Substitutions in a nanobody against a UspA domain-containing protein

The target is a UspA domain-containing protein from a Clostridiales bacterium, with the sequence: MNKILIPIDQSEHSMKSFEYADQLYEKYQSEITVLNVQKKVYDGDKPADEILKRAEEYFNRREIPVVLRAEKTNDIAEKILEISEKDGFDLIIMTSHGMNAGKRLRLGSVTNKVVYHVKTPILVVK

The starting nanobody, numbered sequentially rather than by an antibody scheme, is: QVQLQESGGGLVQPGGSLTLSCAASGYDFRYQQMGWFRQAPGKENEGVAAIASLSGGTTYADSVKGRFTISRDNAKDTVYLRMNSLKPEDTAIYYCASLTLGSLRVRAVDYWGQGTQVTVSS

Backbone model:
């Protein structure tokens, strides 16, 4: 368990992924990459910065090394799949919920698409 | 290819000031934590200052607190170290570094710069 990819969005459920990565780091000293993927945006849209800032603060407080990445694309799930394969990640940690307000019983659309197509081991966190 | 290029070193008298710059290329600087380290003659490398990429949080070695200020300009992919009230003990080669952890420990370093000499002499 050497390289962990954590795709995140704005939801509070994304923070649960950090807790599992923290536990894995304690055992394996895994390299952790936190990735925000958004639909194509113009010129330095701040939402990615705000989302990734939470990851930076969490892992710095825990004294755990982290790589932060932001990507812009037309297909969020496909970008996650592409990165997981081409960059040699051993595990993906994602939440079961996305920005699907008011619902608790379904995988978010990005998570569902990634789970269906992924070849890398994936941990879905509730 | 990741490159970190320091500049601004030189000879300065005690009590003087100097500002170091580090230009980064070959990676996404915006999300990279950065630091300055130094190696004095005959001594091990030590962390001087670190700055987080997004939160802006800074950490300083006790020996430089109140005298040195780290800052960054993401539009220019550049990190700075402003050094005031310089002492002969500050004489060292100063290295810019990219960090995987906002820490002054050498194990936090991902990539090292080439180094720039700062000499403080009377």

All structures and outcomes here are predictions, not measurements, and real binding may differ.

Round 1 takes the starting nanobody as the template and changes serine 55 to glycine in CDR2 and arginine 107 to tyrosine in CDR3. Predicted affinity is much lower. In the template, Ser55 lies against target Lys53 and Glu57 and hydrogen bonds to Glu56 through both backbone and side chain, while Arg107 only grazes target Tyr25. The variant cannot be placed reliably. Losing the serine hydroxyl is a plausible cause, though neither substitution is tested alone.

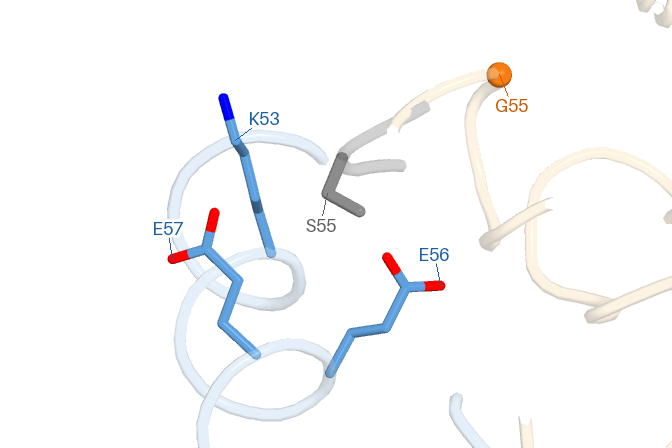
Serine 55 to glycine, laid onto the template's pose near target Lys53, Glu56 and Glu57, with the old side chain gray, the new one orange and the target's residues blue. The close-ups each come from a single predicted structure, whose polar contacts are dashed; the text follows the consensus of the predictions, so the two can differ.

Round 2 changes glutamine 33 to serine in CDR1 and leucine 101 to glutamine in CDR3. The calculation strongly disfavors the pair. Gln33 rests on target Glu56 and hydrogen bonds to Asn60, and Leu101 covers target Glu63 and Ile64. No dependable binding mode remains, perhaps because serine is too short to reach Asn60, or because glutamine is too polar for its site.

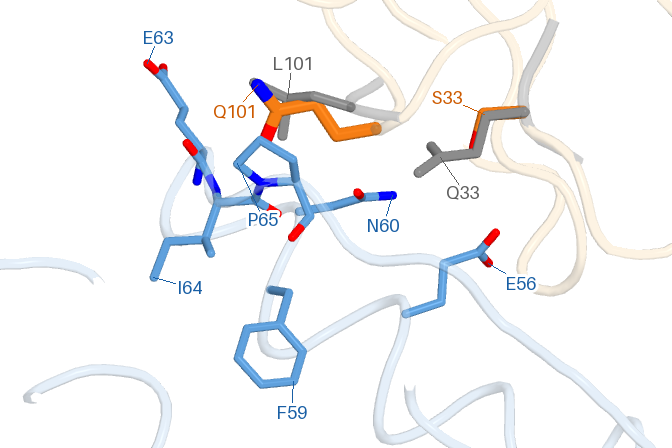
Glutamine 33 to serine and leucine 101 to glutamine, with target Glu56, Asn60, Glu63 and Ile64.

In round 3, leucine 54 to lysine in CDR2 gives a far poorer predicted binder. Leu54 nestles against Asp49, Leu52 and Lys53 on a target helix, and its backbone bonds to Glu56. With lysine, the placement becomes uncertain. Despite the nearby acids, the site appears to need a compact hydrophobic group, and target Lys53 may repel the added charge.

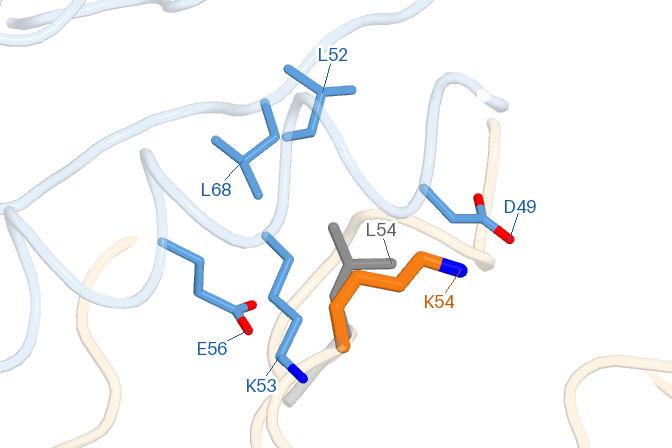
Leucine 54 to lysine, with target Asp49, Leu52, Lys53 and Glu56.

Round 4 combines arginine 30 to glycine in CDR1 with threonine 100 to serine in CDR3, and predicted affinity is lower. Glycine gives up the salt bridge to target Asp49. Ser100 keeps the main-chain hydrogen bond to target Val66 but, lacking threonine's methyl group, no longer packs against Pro65. Either loss could matter.

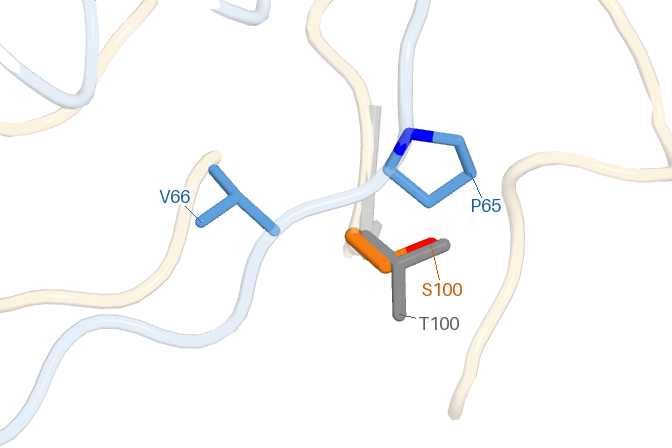
Threonine 100 to serine, with target Pro65 and Val66.

Round 5 tries leucine 54 to arginine with leucine 101 to threonine, which is predicted to destabilize the complex severely. Both leucines provide nonpolar contact, one along the target helix and one at target Glu63 and Ile64, and the variant has no clear pose. A positive charge at 54 may again be responsible, but threonine could contribute.

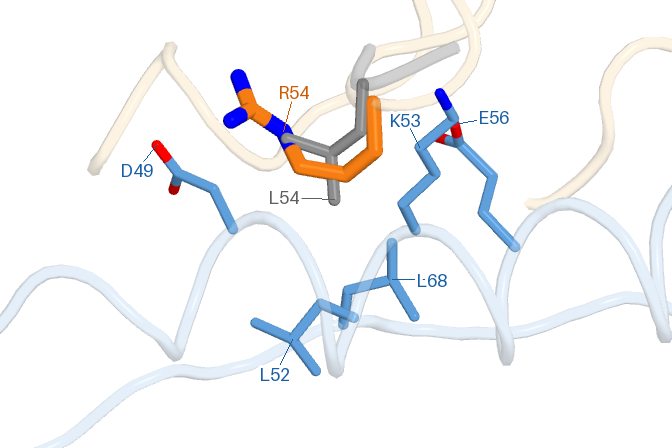
Leucine 54 to arginine, with target Asp49, Leu52, Lys53 and Glu56.

Round 6 changes glycine 102 to leucine in CDR3. This is a better predicted binder and becomes the template. The backbone hydrogen bond to target Asn60 persists, and the nanobody's Leu101 actually loses contact with target Ile64, so the contacts do not explain the gain. Leucine may make the loop less flexible or help shelter that bond.

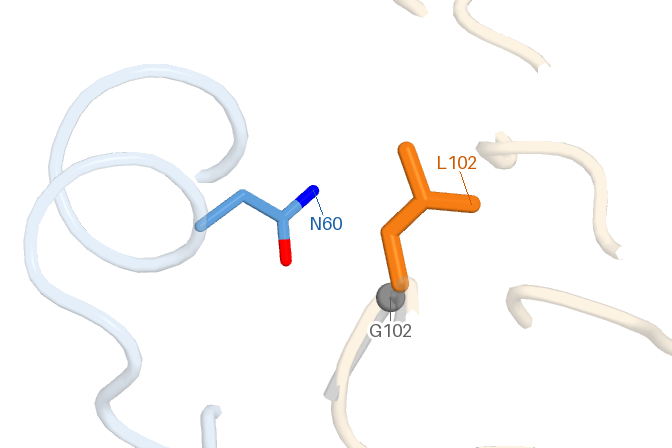
Glycine 102 to leucine, with target Asn60.

Round 7 changes tyrosine 31 to arginine in CDR1 and threonine 100 to lysine. The calculation disfavors the combination. Tyr31 hydrogen bonds to target Asp49 and packs against it, Leu52, Leu68 and Ala70. Arg31 forms a salt bridge with Asp49 and reaches Arg69 but leaves Leu52, while Lys100 keeps threonine's contacts and pairs with target Glu31. The nanobody's Leu54 gains target Leu68, and its Arg30 stops packing on Asp49. Two new salt bridges are not enough, possibly because charged groups are costly to bury beside nonpolar surface.

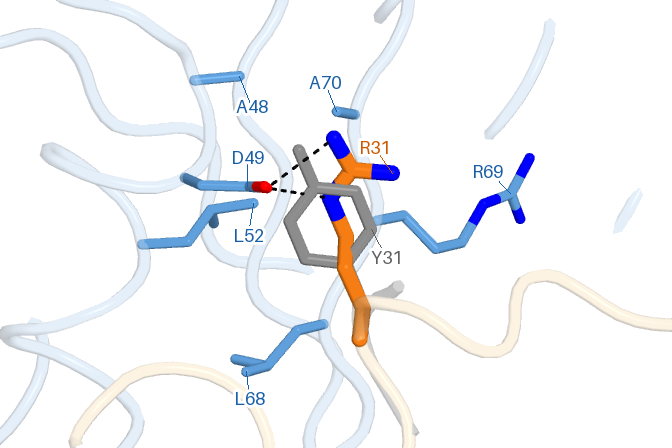
Tyrosine 31 to arginine, with target Asp49, Leu52, Leu68, Arg69 and Ala70.

Round 8 pairs glutamine 33 to lysine with alanine 52 to lysine in CDR2, and predicted affinity falls sharply. Gln33 contacts target Glu56 and Asn60, which Ala52 just brushes. The variant has no trustworthy pose, suggesting that two long, charged side chains crowd this spot despite the neighboring acid.

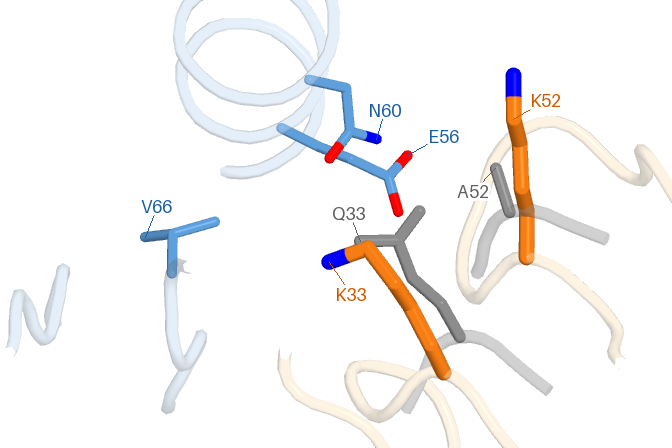
Glutamine 33 to lysine and alanine 52 to lysine, with target Glu56, Asn60 and Val66.

Round 9, alanine 52 to leucine with leucine 101 to methionine, yields a much poorer predicted binder. The new Leu52 presses on target Glu56 and Asn60, and the nanobody's Gln33 loses its packing on Glu56. Met101 keeps target Glu63 and adds Pro65. Bulk at 52 may displace Gln33, although this pair alone cannot assign the cause.

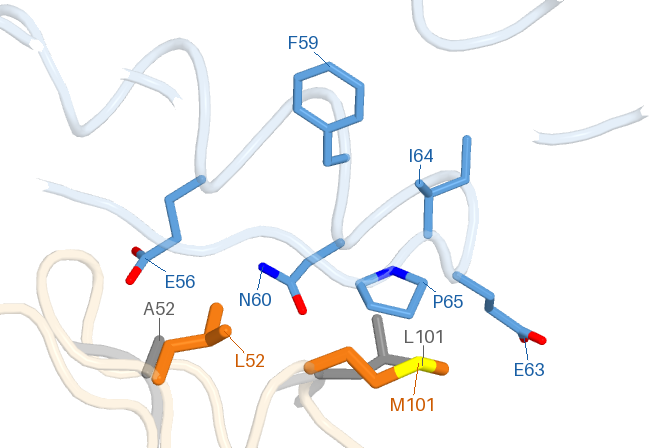
Alanine 52 to leucine and leucine 101 to methionine, with target Glu56, Asn60, Glu63 and Pro65.

Round 10 changes leucine 101 to serine and leucine 102 to glutamate. Together they are predicted to destabilize the complex. Ser101 loses target Glu63 and only skims Asn60, while Glu102 retains the backbone bond to Asn60. The loop gives up two hydrophobic side chains and brings a negative charge toward an acidic surface, and both effects may count.

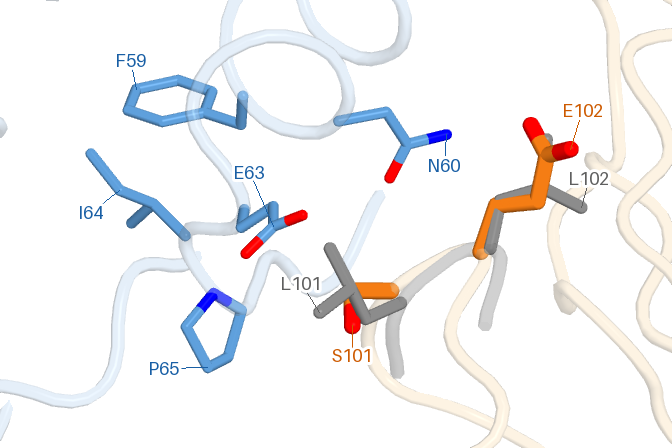
Leucine 101 to serine and leucine 102 to glutamate, with target Asn60, Glu63 and Ile64.

Round 11 tests leucine 54 to methionine with leucine 102 to serine, and predicted affinity is far lower. The template's Leu54 spans target Asp49, Leu52, Lys53 and Glu56, and Leu102 bonds to Asn60. The variant finds no convincing pose. Methionine is nonpolar too, so leucine's branched shape may matter at 54, unless the change at 102 is responsible.

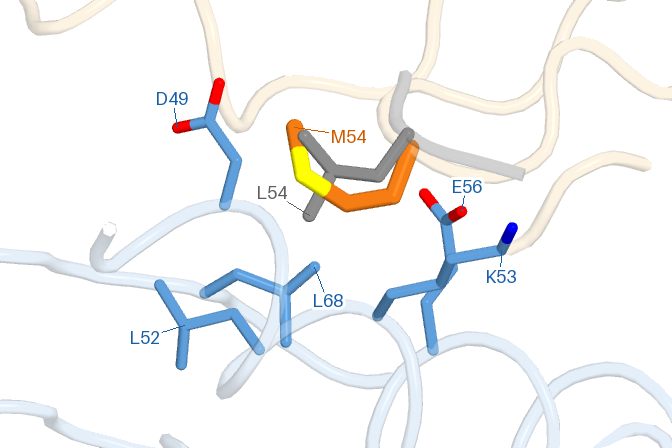
Leucine 54 to methionine, with target Asp49, Leu52, Lys53 and Glu56.

Round 12 changes tyrosine 31 to leucine and threonine 100 to leucine. The calculation favors the pair, and both pass into the template. Leu31 gives up target Asp49 but keeps Leu52, Leu68 and Ala70 and adds Arg69. Leu100 preserves the Pro65 packing and the Val66 backbone bond. Hydrophobic fit seems to outweigh the lost hydrogen bond, though the two contributions cannot be separated.

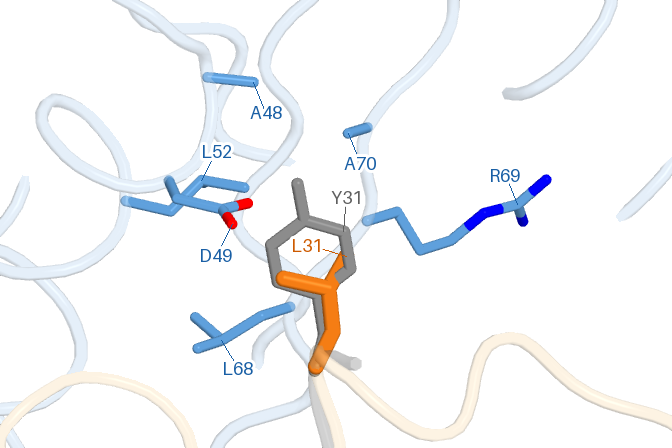
Tyrosine 31 to leucine, with target Asp49, Leu52, Leu68, Arg69 and Ala70.

In round 13, leucine 100 to arginine and leucine 102 to glycine make a much poorer predicted binder. Arg100 keeps leucine's contacts and adds target Val67 and a salt bridge with target Glu31. Gly102 still bonds to Asn60 but loses the packing that leucine makes there in this template. Reversing round 6 probably contributes, and the salt bridge does not compensate.

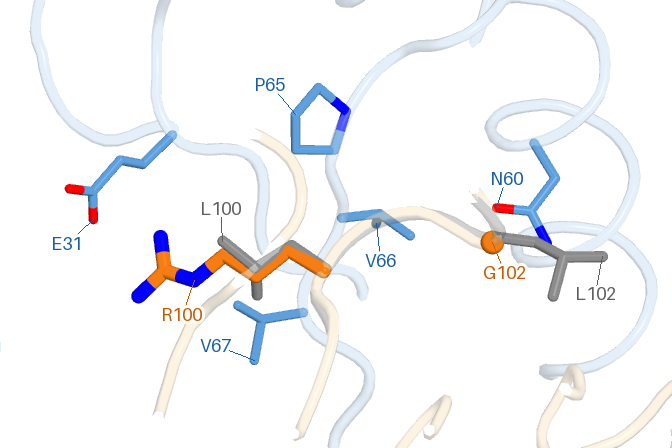
Leucine 100 to arginine and leucine 102 to glycine, with target Glu31, Asn60, Pro65, Val66 and Val67.

Round 14 combines serine 53 to alanine in CDR2 with leucine 101 to methionine. The pair is predicted to stabilize the complex, and the template takes both. Ala53 loses the hydroxyl's hydrogen bond to target Glu56 but keeps the backbone one. Met101 holds target Glu63 and Ile64 and trades Asn60 for Pro65, perhaps following that loop more closely. Neither is isolated, but methionine's acceptability here points to leucine at 52 as the likelier problem in round 9.

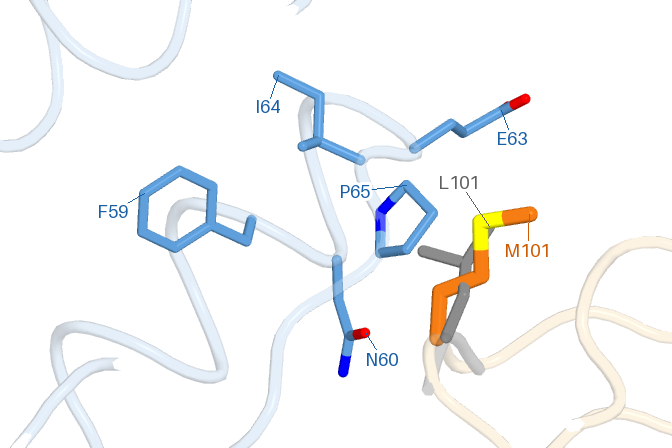
Leucine 101 to methionine, with target Asn60, Glu63, Ile64 and Pro65.

Round 15 changes serine 55 to alanine and leucine 100 to tyrosine, and predicted affinity is lower. Ala55 keeps its contact with target Glu57 and its backbone bond to Glu56 but loses the side-chain bond, and the nanobody's Leu54 stops packing on Glu56. Tyr100 adds target Val67 to leucine's contacts. As in round 1, the missing hydroxyl is a likely cost, though the larger ring may also fit less well.

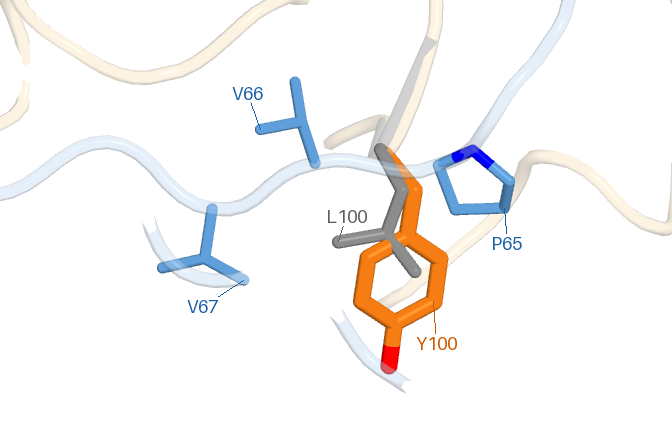
Leucine 100 to tyrosine, with target Pro65, Val66 and Val67.

Round 16, alanine 53 to lysine, is heavily disfavored by the calculation. The backbone bond to target Glu56 survives, but no salt bridge forms and CDR1 shifts. Its Arg30 loses the salt bridge to target Asp49 and Leu31 leaves target Leu52 and Leu68, while Phe29 and Arg30 settle on target Arg69 and Val67, respectively. Position 53 apparently has room only for a small residue.

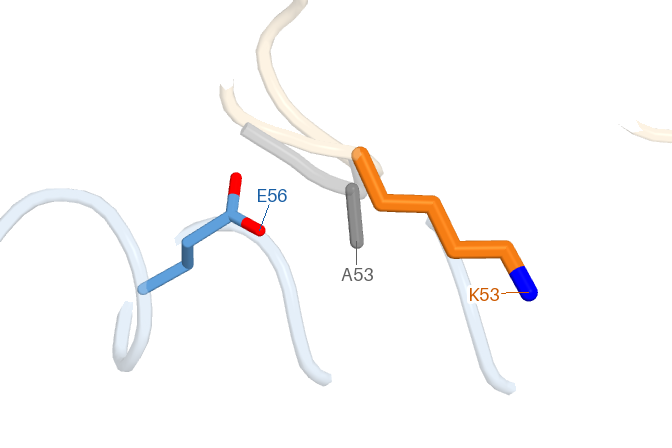
Alanine 53 to lysine, with target Glu56.

Round 17 changes aspartate 28 to threonine in CDR1, and predicted affinity is essentially unchanged. Neither residue makes lasting contact with the target, which probably explains the indifference. The template keeps aspartate.

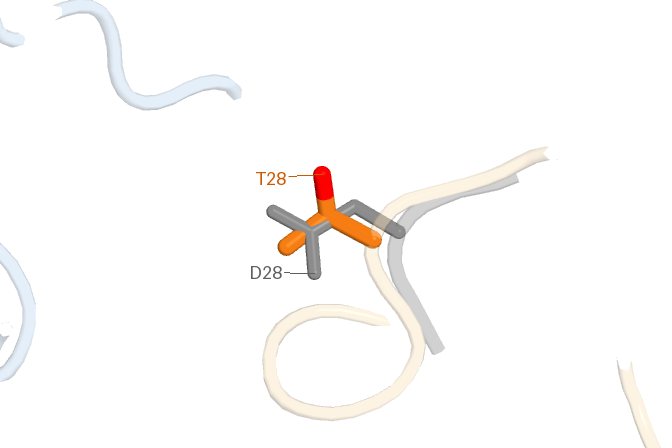
Aspartate 28 to threonine, with no target residue close enough to be drawn.

The best design is the round 14 template, carrying Leu31, Ala53, Leu100, Met101 and Leu102. It has a confidently modelled interface and is a far better predicted binder than the start. Its sequence is: QVQLQESGGGLVQPGGSLTLSCAASGYDFRLQQMGWFRQAPGKENEGVAAIAALSGGTTYADSVKGRFTISRDNAKDTVYLRMNSLKPEDTAIYYCASLLMLSLRVRAVDYWGQGTQVTVSS

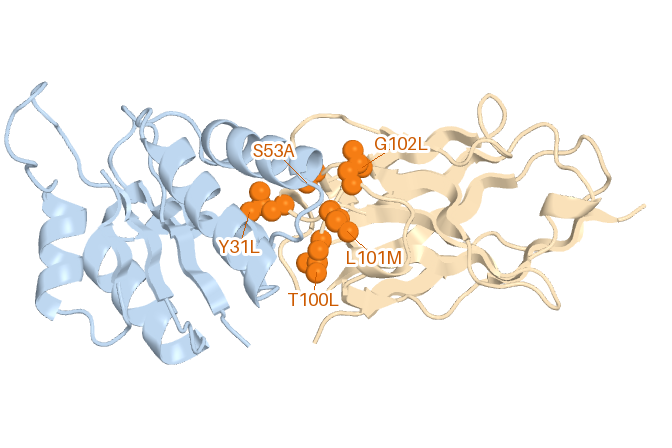
The final complex, with the target pale blue, the nanobody pale orange and the side chains that differ from the start as orange spheres.

For this target, the predictions favor medium-sized hydrophobic side chains around a preserved set of polar contacts, though many preferences rest on paired substitutions. In CDR1 they favor leucine at 31 against target Leu52, Leu68 and Ala70, with Arg30 kept for target Asp49 and Gln33 for Asn60. In CDR2 they favor small residues at 52 and 53, leucine at 54 against the target helix, and serine at 55, with the backbone of 53 to 55 bonding to target Glu56. In CDR3 they favor leucine, methionine and leucine at 100 to 102, covering target Asn60 and Glu63 to Pro65 while keeping the backbone bonds to Val66 and Asn60.

The predictions disfavor bulk at 52 or 53, replacement of Leu54, loss of the Ser55 hydroxyl, and polar residues at 101 or 102. Although the target surface carries several acids, every variant that introduces lysine or arginine at the interface is a poorer predicted binder, even when new salt bridges form.